Engineer: The target is a DUF1905 domain-containing protein from the Parcubacteria group: MKKVYSFGARVWLWPGIGGWHFVNVPDSISKDIRKNLGKGMIKIFASVGKTKWGTSLFPHKNSKAEFGYLISVKKIIRKKENIFENDTIKVVFNLK

The starting nanobody, numbered sequentially, is: QVQLVESGGGLVQAGGSLRLSCTASGRTFDIYAMAWFRQAPGKEREFLATVFFPFDSTYYMDSVKGRFTISRDKGKNTVYLQMDSLKPEDTAVYYCTAEDDDTSEFGYWGQGTQVTVSS

Computed backbone of the complex, before any changes:
């Protein structure tokens, strides 16, 4: 069964040269995903506004060394939806 | 568009080592992550390890942690998988994948390279 997750998150810019933008998956959602699927890199369908894209949940440890996930808000998506650093966006995703 | 080419596979005895390479070409500057997966006959494709470029951070599945090491050469757009202490159960086709900032599709995948570990 595919489960759909929805959350609001602030877009943050990686400070390096790549210009990459991310959102953090909330801890409650991350715990639910770990319970069902383990800790690997997980392919997802994500959407914001009218735009859907394929990407992955990227596993990482936060500042407390706790397991979490990032989702990339890709450049093509940001252009279509007029998303910028520090915007709060509603992200919907389901597992592939 | 990005093309990925894996190399370095082959036949090796149990307990041996191999180093796989994956070279990206094309529009590679937007790549923010590369990863290795494998697929044994009749099994689902299995995630192994990833390098996440923003932090140069790595993550490994428990089944390979301590035996496999992912690394990259930033100057050559190449990611490596050093595989040590190989077991017959590591026999599979190994795939490199990359995600970039310019596509609304899933990332890019290489053709795969066969690794066979004999007992």
């Amino acid at each position: 069964m595919k489960k759909v997750y929805s959350f609001g998150a602030r877009v943050w810019l990686w400070p390096g040269i790549g210009g990459w933008h991310f959102v953090n998956v909330p801890d409650s959602i991350s715990k639910d995903i770990r319970k069902n699927l383990g800790k690997g890199m997980i392919k997802i369908f994500a959407s914001v506004g009218k735009t859907k894209w394929g990407t992955s949940l990227f596993p990482h440890k936060n500042s407390k060394a706790e397991f979490g996930y990032l989702i990339s808000v890709k450049k093509i998506i940001r252009k279509k939806e007029n998303i910028f650093e520090n915007d709060t966006i509603k992200v919907v995703f389901n597992l592939k | 568009q990005v093309q990925l080419v894996e190399s370095g596979g082959g036949l090796v005895q149990a307990g041996g080592s191999l180093r796989l390479s994956c070279t990206a070409s094309g529009r590679t500057f937007d790549i923010y992550a590369m990863a290795w997966f494998r697929q044994a006959p009749g099994k689902e494709r299995e995630f192994l390890a990833t390098v996440f470029f923003p932090f140069d951070s790595t993550y490994y599945m428990d089944s390979v942690k301590g035996r496999f090491t992912i690394s990259r050469d930033k100057g050559k757009n190449t990611v490596y998988l050093q595989m040590d202490s190989l077991k017959p159960e590591d026999t599979a086709v190994y795939y490199c994948t990359a995600e970039d900032d310019d596509t609304s599709e899933f990332g890019y995948w290489g053709q795969g390279t066969q690794v066979t570990v004999s007992s």

Analyst: All structures and binding effects here are model predictions, so experiments might show something different.

Engineer: What does E99M do in the binder's CDR3?

Analyst: Predicted binding is far weaker. Glu99 forms a salt bridge with target Lys43 and hydrogen bonds with Thr55 and Ser56. Methionine cannot supply that chemistry, a likely cause, though the mutant cannot be placed reliably.

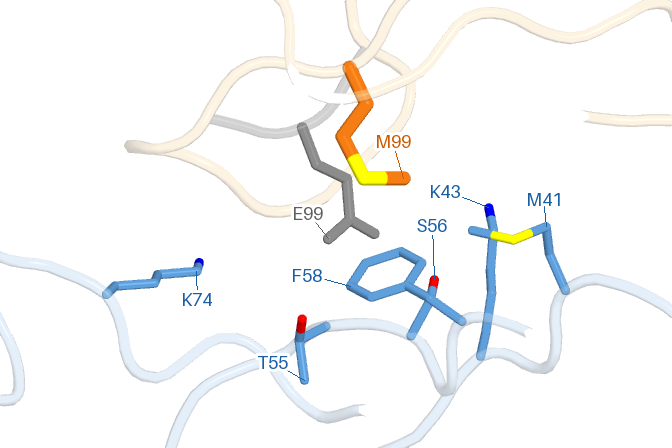
E99M near Lys43, Thr55 and Ser56, with the old side chain gray, the new one orange and target residues blue. These views use one predicted model apiece and draw its polar contacts as dashes; only those that persist from model to model count as bonds in the text.

Engineer: And E99I?

Analyst: It ranks far worse, again with an uncertain structure. Isoleucine also offers only a nonpolar side chain to glutamate's polar partners.

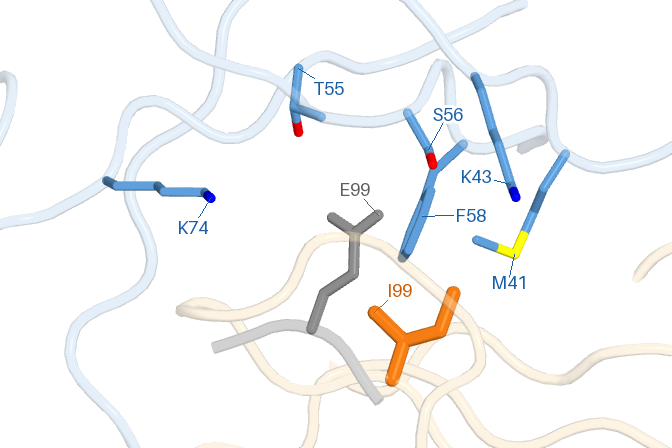
E99I near target Lys43, Thr55 and Ser56.

Engineer: What about Y32D in CDR1?

Analyst: The modelled interaction gets weaker. Tyr32 lies against target Trp20, Phe58 and Ser72 and hydrogen-bonds to Thr55. Aspartate keeps only Trp20, and seems too short and polar for this aromatic patch.

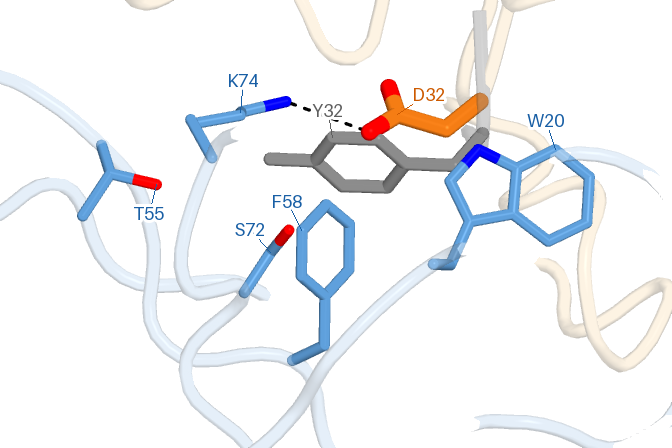
Y32D among target Trp20, Thr55, Phe58 and Ser72.

Engineer: How does Y59L in CDR2 fare?

Analyst: It ranks about the same, so Tyr59 stays. Leucine loses the hydrogen bond to target Lys39's backbone but still meets Pro59 and Phe67, suggesting that bond is dispensable.

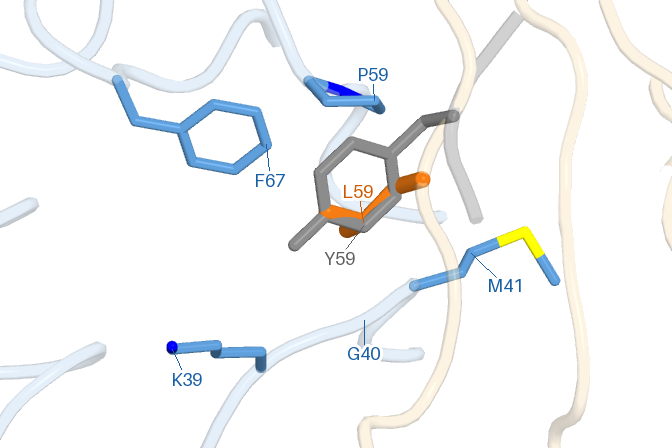
Y59L beside target Lys39, Pro59 and Phe67.

Engineer: What happens with D102Y in CDR3?

Analyst: This design is predicted to bind better and becomes the incumbent. A salt bridge to target Lys75 gives way to a glancing contact with Ile76, which hardly explains the gain. Elsewhere, binder Trp109 now meets target Lys43.

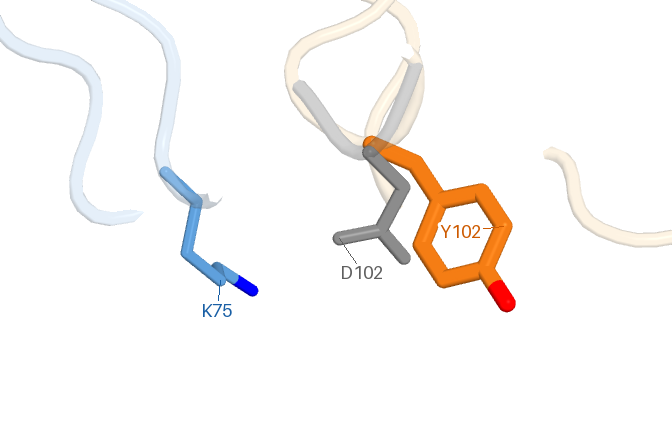
D102Y beside target Lys75.

Engineer: With Tyr102 in place, what does E99D do?

Analyst: Predicted binding is weaker. Aspartate keeps the salt bridge to target Lys43 but loses the hydrogen bonds to Thr55 and Ser56. The position apparently needs glutamate's reach as well as its charge.

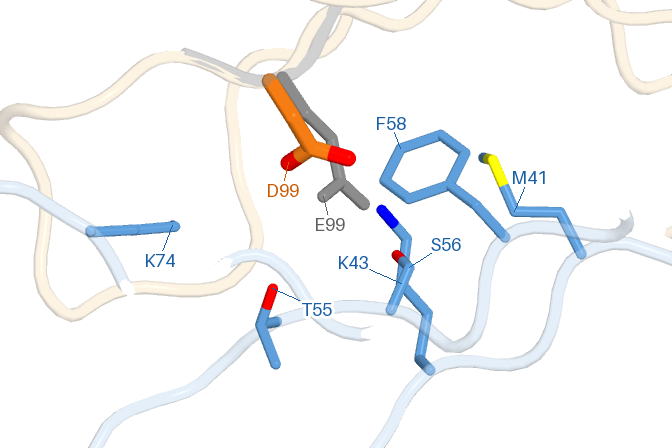
E99D near target Lys43, Thr55 and Ser56.

Engineer: And F106K in CDR3?

Analyst: The ranking is essentially unchanged, and the mutation is dropped. Lysine loses target Ile44 but retains Lys43, Phe45, Gly54 and Lys96, so an aromatic ring seems unnecessary here.

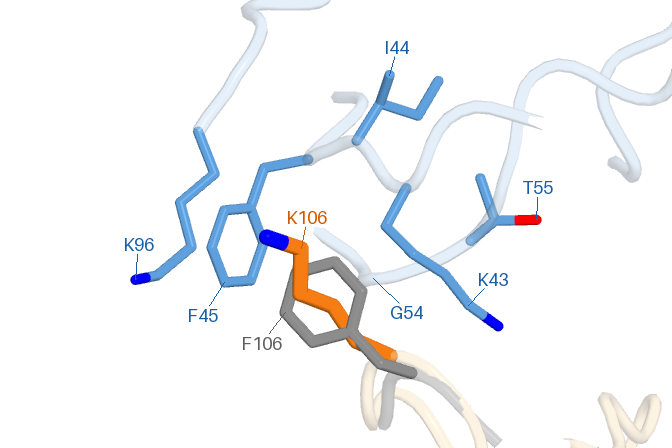
F106K near target Lys43, Phe45 and Lys96.

Engineer: What about F53Y in CDR2 together with F106Q?

Analyst: The modelled interaction gets stronger, and both are carried forward. Position 53 trades packing against target Trp20 for a backbone hydrogen bond to it. Gln106 keeps much of phenylalanine's packing and adds a hydrogen bond to target Ile44's backbone, while binder Thr97 gains one to target Lys43. This design alone cannot apportion the credit.

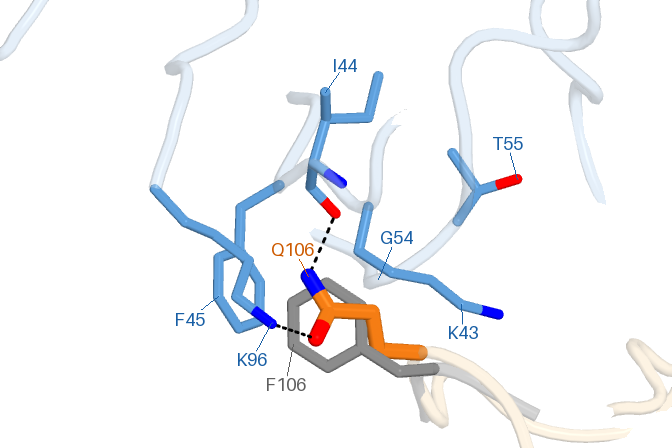
F106Q near target Lys43, Ile44 and Phe45.

Engineer: How do Y53F, T103V and Q106F fare together?

Analyst: They rank worse. In CDR3, Val103 preserves threonine's backbone hydrogen bond to target Lys74. The reverted positions lose their hydrogen bonds to target Trp20, Lys43 and Ile44, a plausible cost, though no mutation is isolated.

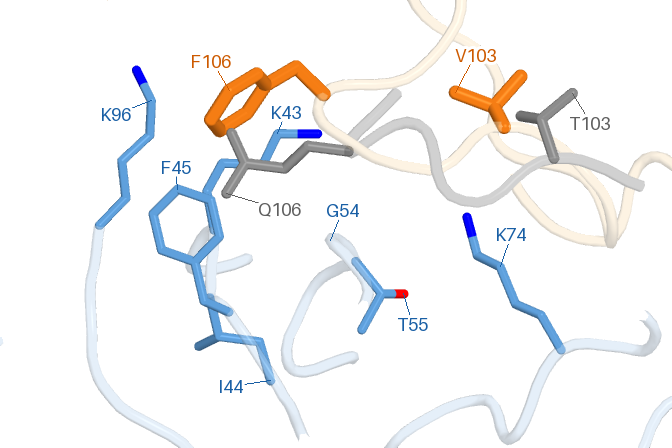
Q106F and T103V near target Lys43, Ile44 and Lys74.

Engineer: And Q106F alone?

Analyst: Predicted binding is far weaker. The pose shifts, and position 106 leaves target Lys43, Ile44, Phe45 and Gly54 to merely brush Ser56. Glutamine therefore matters in this incumbent, probably because its amide can bond to the target's strand backbone.

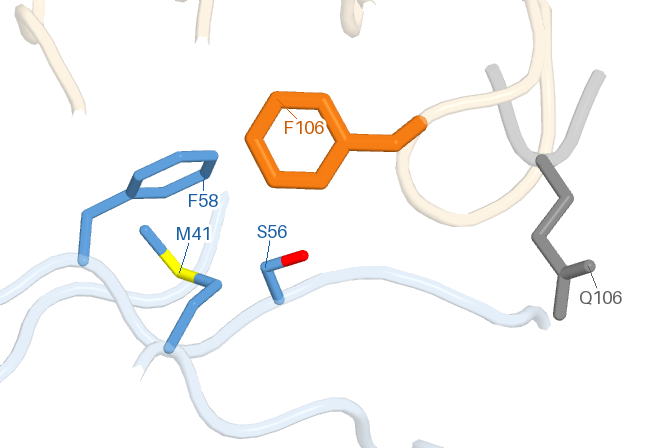
Q106F near target Met41, Ser56 and Phe58, with the old binder laid onto the new pose.

Engineer: What does T50L do in CDR2?

Analyst: It is predicted to bind better and joins the incumbent. Threonine touches only target Met41, whereas leucine also reaches Phe58 and Pro59. The larger nonpolar side chain probably fills this hydrophobic patch more completely.

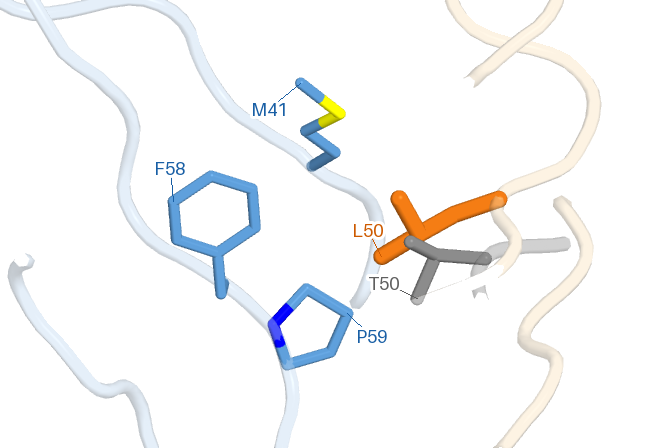
T50L beside target Met41, Phe58 and Pro59.

Engineer: What about P54A and F55A in CDR2, with D100E in CDR3?

Analyst: Predicted binding is stronger, so all three are kept. Ala54 retains target Trp14 and Trp20 but loses Phe22. Ala55 gives up target Trp12 and His60 and only grazes Trp14. Position 100 goes from faint contact with target Lys74 to a backbone hydrogen bond. With so much packing lost, the contacts do not readily explain the gain, and no single mutation can claim it.

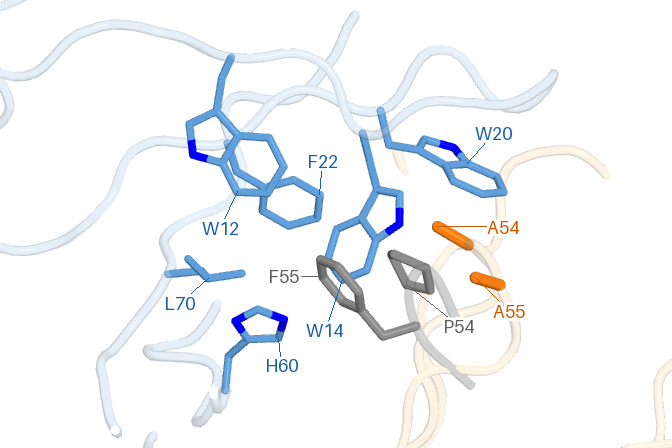
P54A and F55A near target Trp12, Trp14, Trp20 and Phe22.

Engineer: How does L50T with Q106F compare?

Analyst: It ranks far worse. Thr50 loses target Phe58 and Pro59 and scarcely reaches Met41. Phe106 packs broadly but lacks the hydrogen bond to target Ile44. Both losses may contribute, consistent with the earlier single mutations.

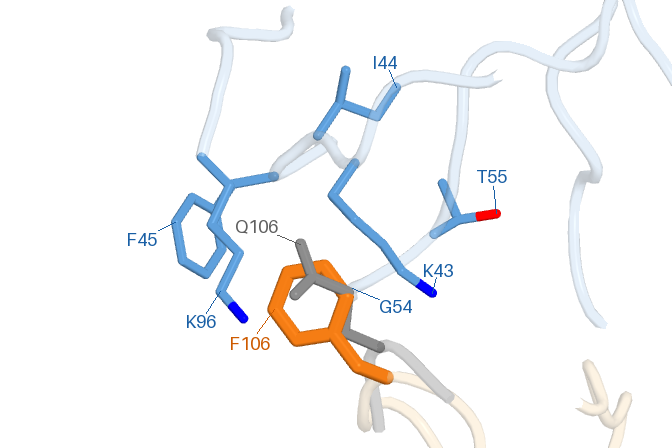
Q106F near target Lys43, Ile44 and Phe45.

Engineer: And L50E?

Analyst: The modelled interaction gets much weaker. Glutamate touches target Met41 and Pro59 but loses leucine's contact with Phe58. Placing a charge among these nonpolar groups is probably costly.

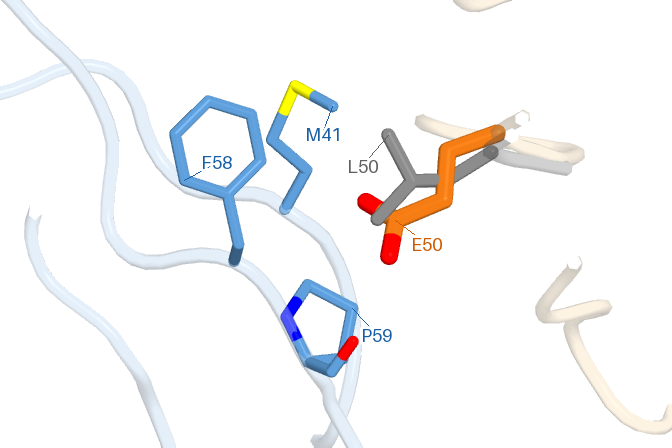
L50E beside target Met41, Phe58 and Pro59.

Engineer: What happens with F52I and Y53G in CDR2, plus D101E in CDR3?

Analyst: The design is predicted to bind far worse. Ile52 keeps target Phe22 and Phe58 but loses Trp14, and Gly53 barely reaches the Trp20 that tyrosine rests against. Glu101 keeps aspartate's contacts, adding a salt bridge to target Arg78 and a backbone hydrogen bond to Ile76. Losing the aromatic rings may outweigh those additions, but the effects are not separated.

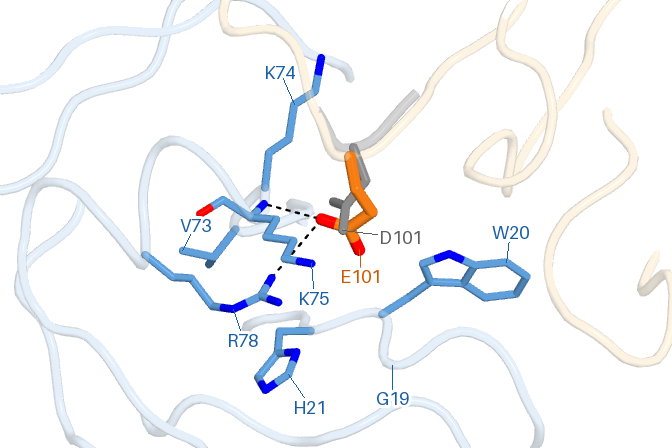
D101E near target Trp20, Lys74, Lys75 and Arg78.

Engineer: What about S104L in CDR3?

Analyst: Predicted binding is weaker. Leucine keeps serine's contact with target Trp53 and backbone pairing with Gly54, and adds Ile76. However, binder Tyr32 loses its hydrogen bond to target Thr55, and binder Ala33 loses target Phe58, so the bulk may disturb the fit elsewhere.

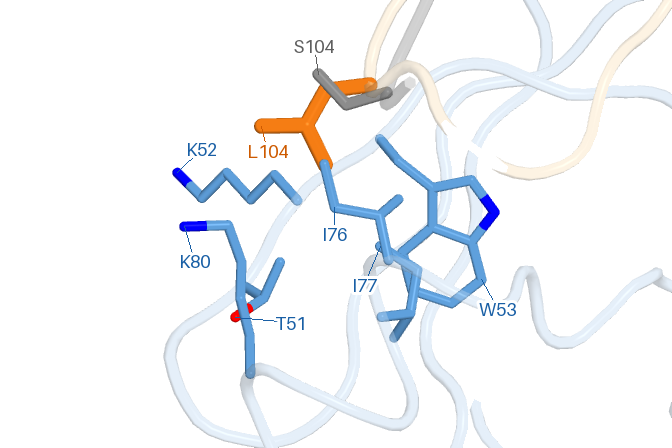
S104L near target Trp53 and Ile76.

Engineer: And F52M with A54P in CDR2?

Analyst: They rank about level with the incumbent, which stays. Methionine meets target Trp14, Phe22 and Phe58 as phenylalanine does, hinting that nonpolar coverage matters more than a ring. Proline only skims target Trp14 through Ile17 and Trp20, where alanine sits against both tryptophans.

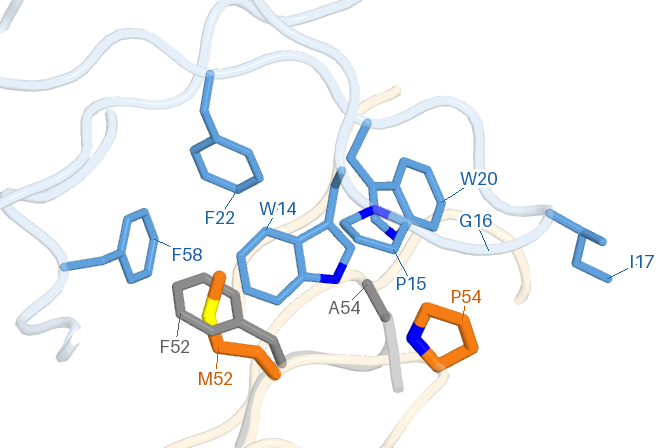
F52M and A54P near target Trp14, Trp20, Phe22 and Phe58.

Engineer: Which design is best overall?

Analyst: The one carrying T50L, F53Y, P54A, F55A, D100E, D102Y and F106Q. It is predicted to bind far better than the start, and its interface is modelled with confidence: QVQLVESGGGLVQAGGSLRLSCTASGRTFDIYAMAWFRQAPGKEREFLALVFYAADSTYYMDSVKGRFTISRDKGKNTVYLQMDSLKPEDTAVYYCTAEEDYTSEQGYWGQGTQVTVSS

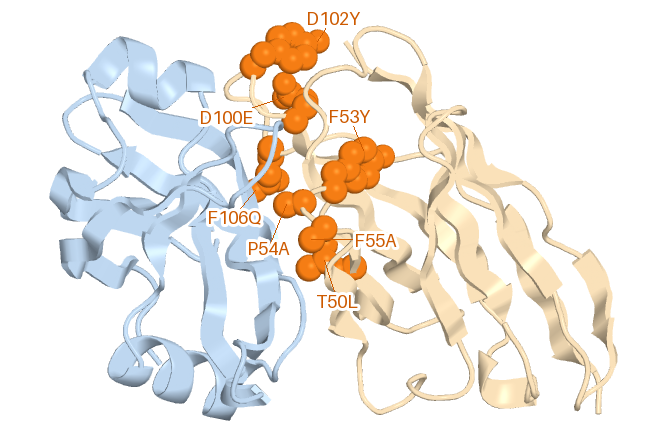
The whole final complex, with the target pale blue, the binder pale orange and side chains that differ from the start as orange spheres.

Engineer: What does this target want from a binder?

Analyst: The predictions favor nonpolar coverage of target Trp14, Trp20, Phe22, Phe58 and Pro59. On the binder, that means tyrosine at 32, leucine at 50, phenylalanine or perhaps methionine at 52, and probably an aromatic residue at 53. Positions 54 and 55 can be small, at least alongside Glu100.

They also favor well-placed polar groups along the target's strands: binder Glu99 reaching target Lys43, Thr55 and Ser56, and binder Gln106 bonding to target Ile44's backbone. The CDR3 backbone adds hydrogen bonds to target Gly54, Lys74 and Lys75.

They disfavor a shorter or nonpolar side chain at 99, aspartate at 32, threonine or glutamate at 50, leucine at 104, and a return to phenylalanine at 106.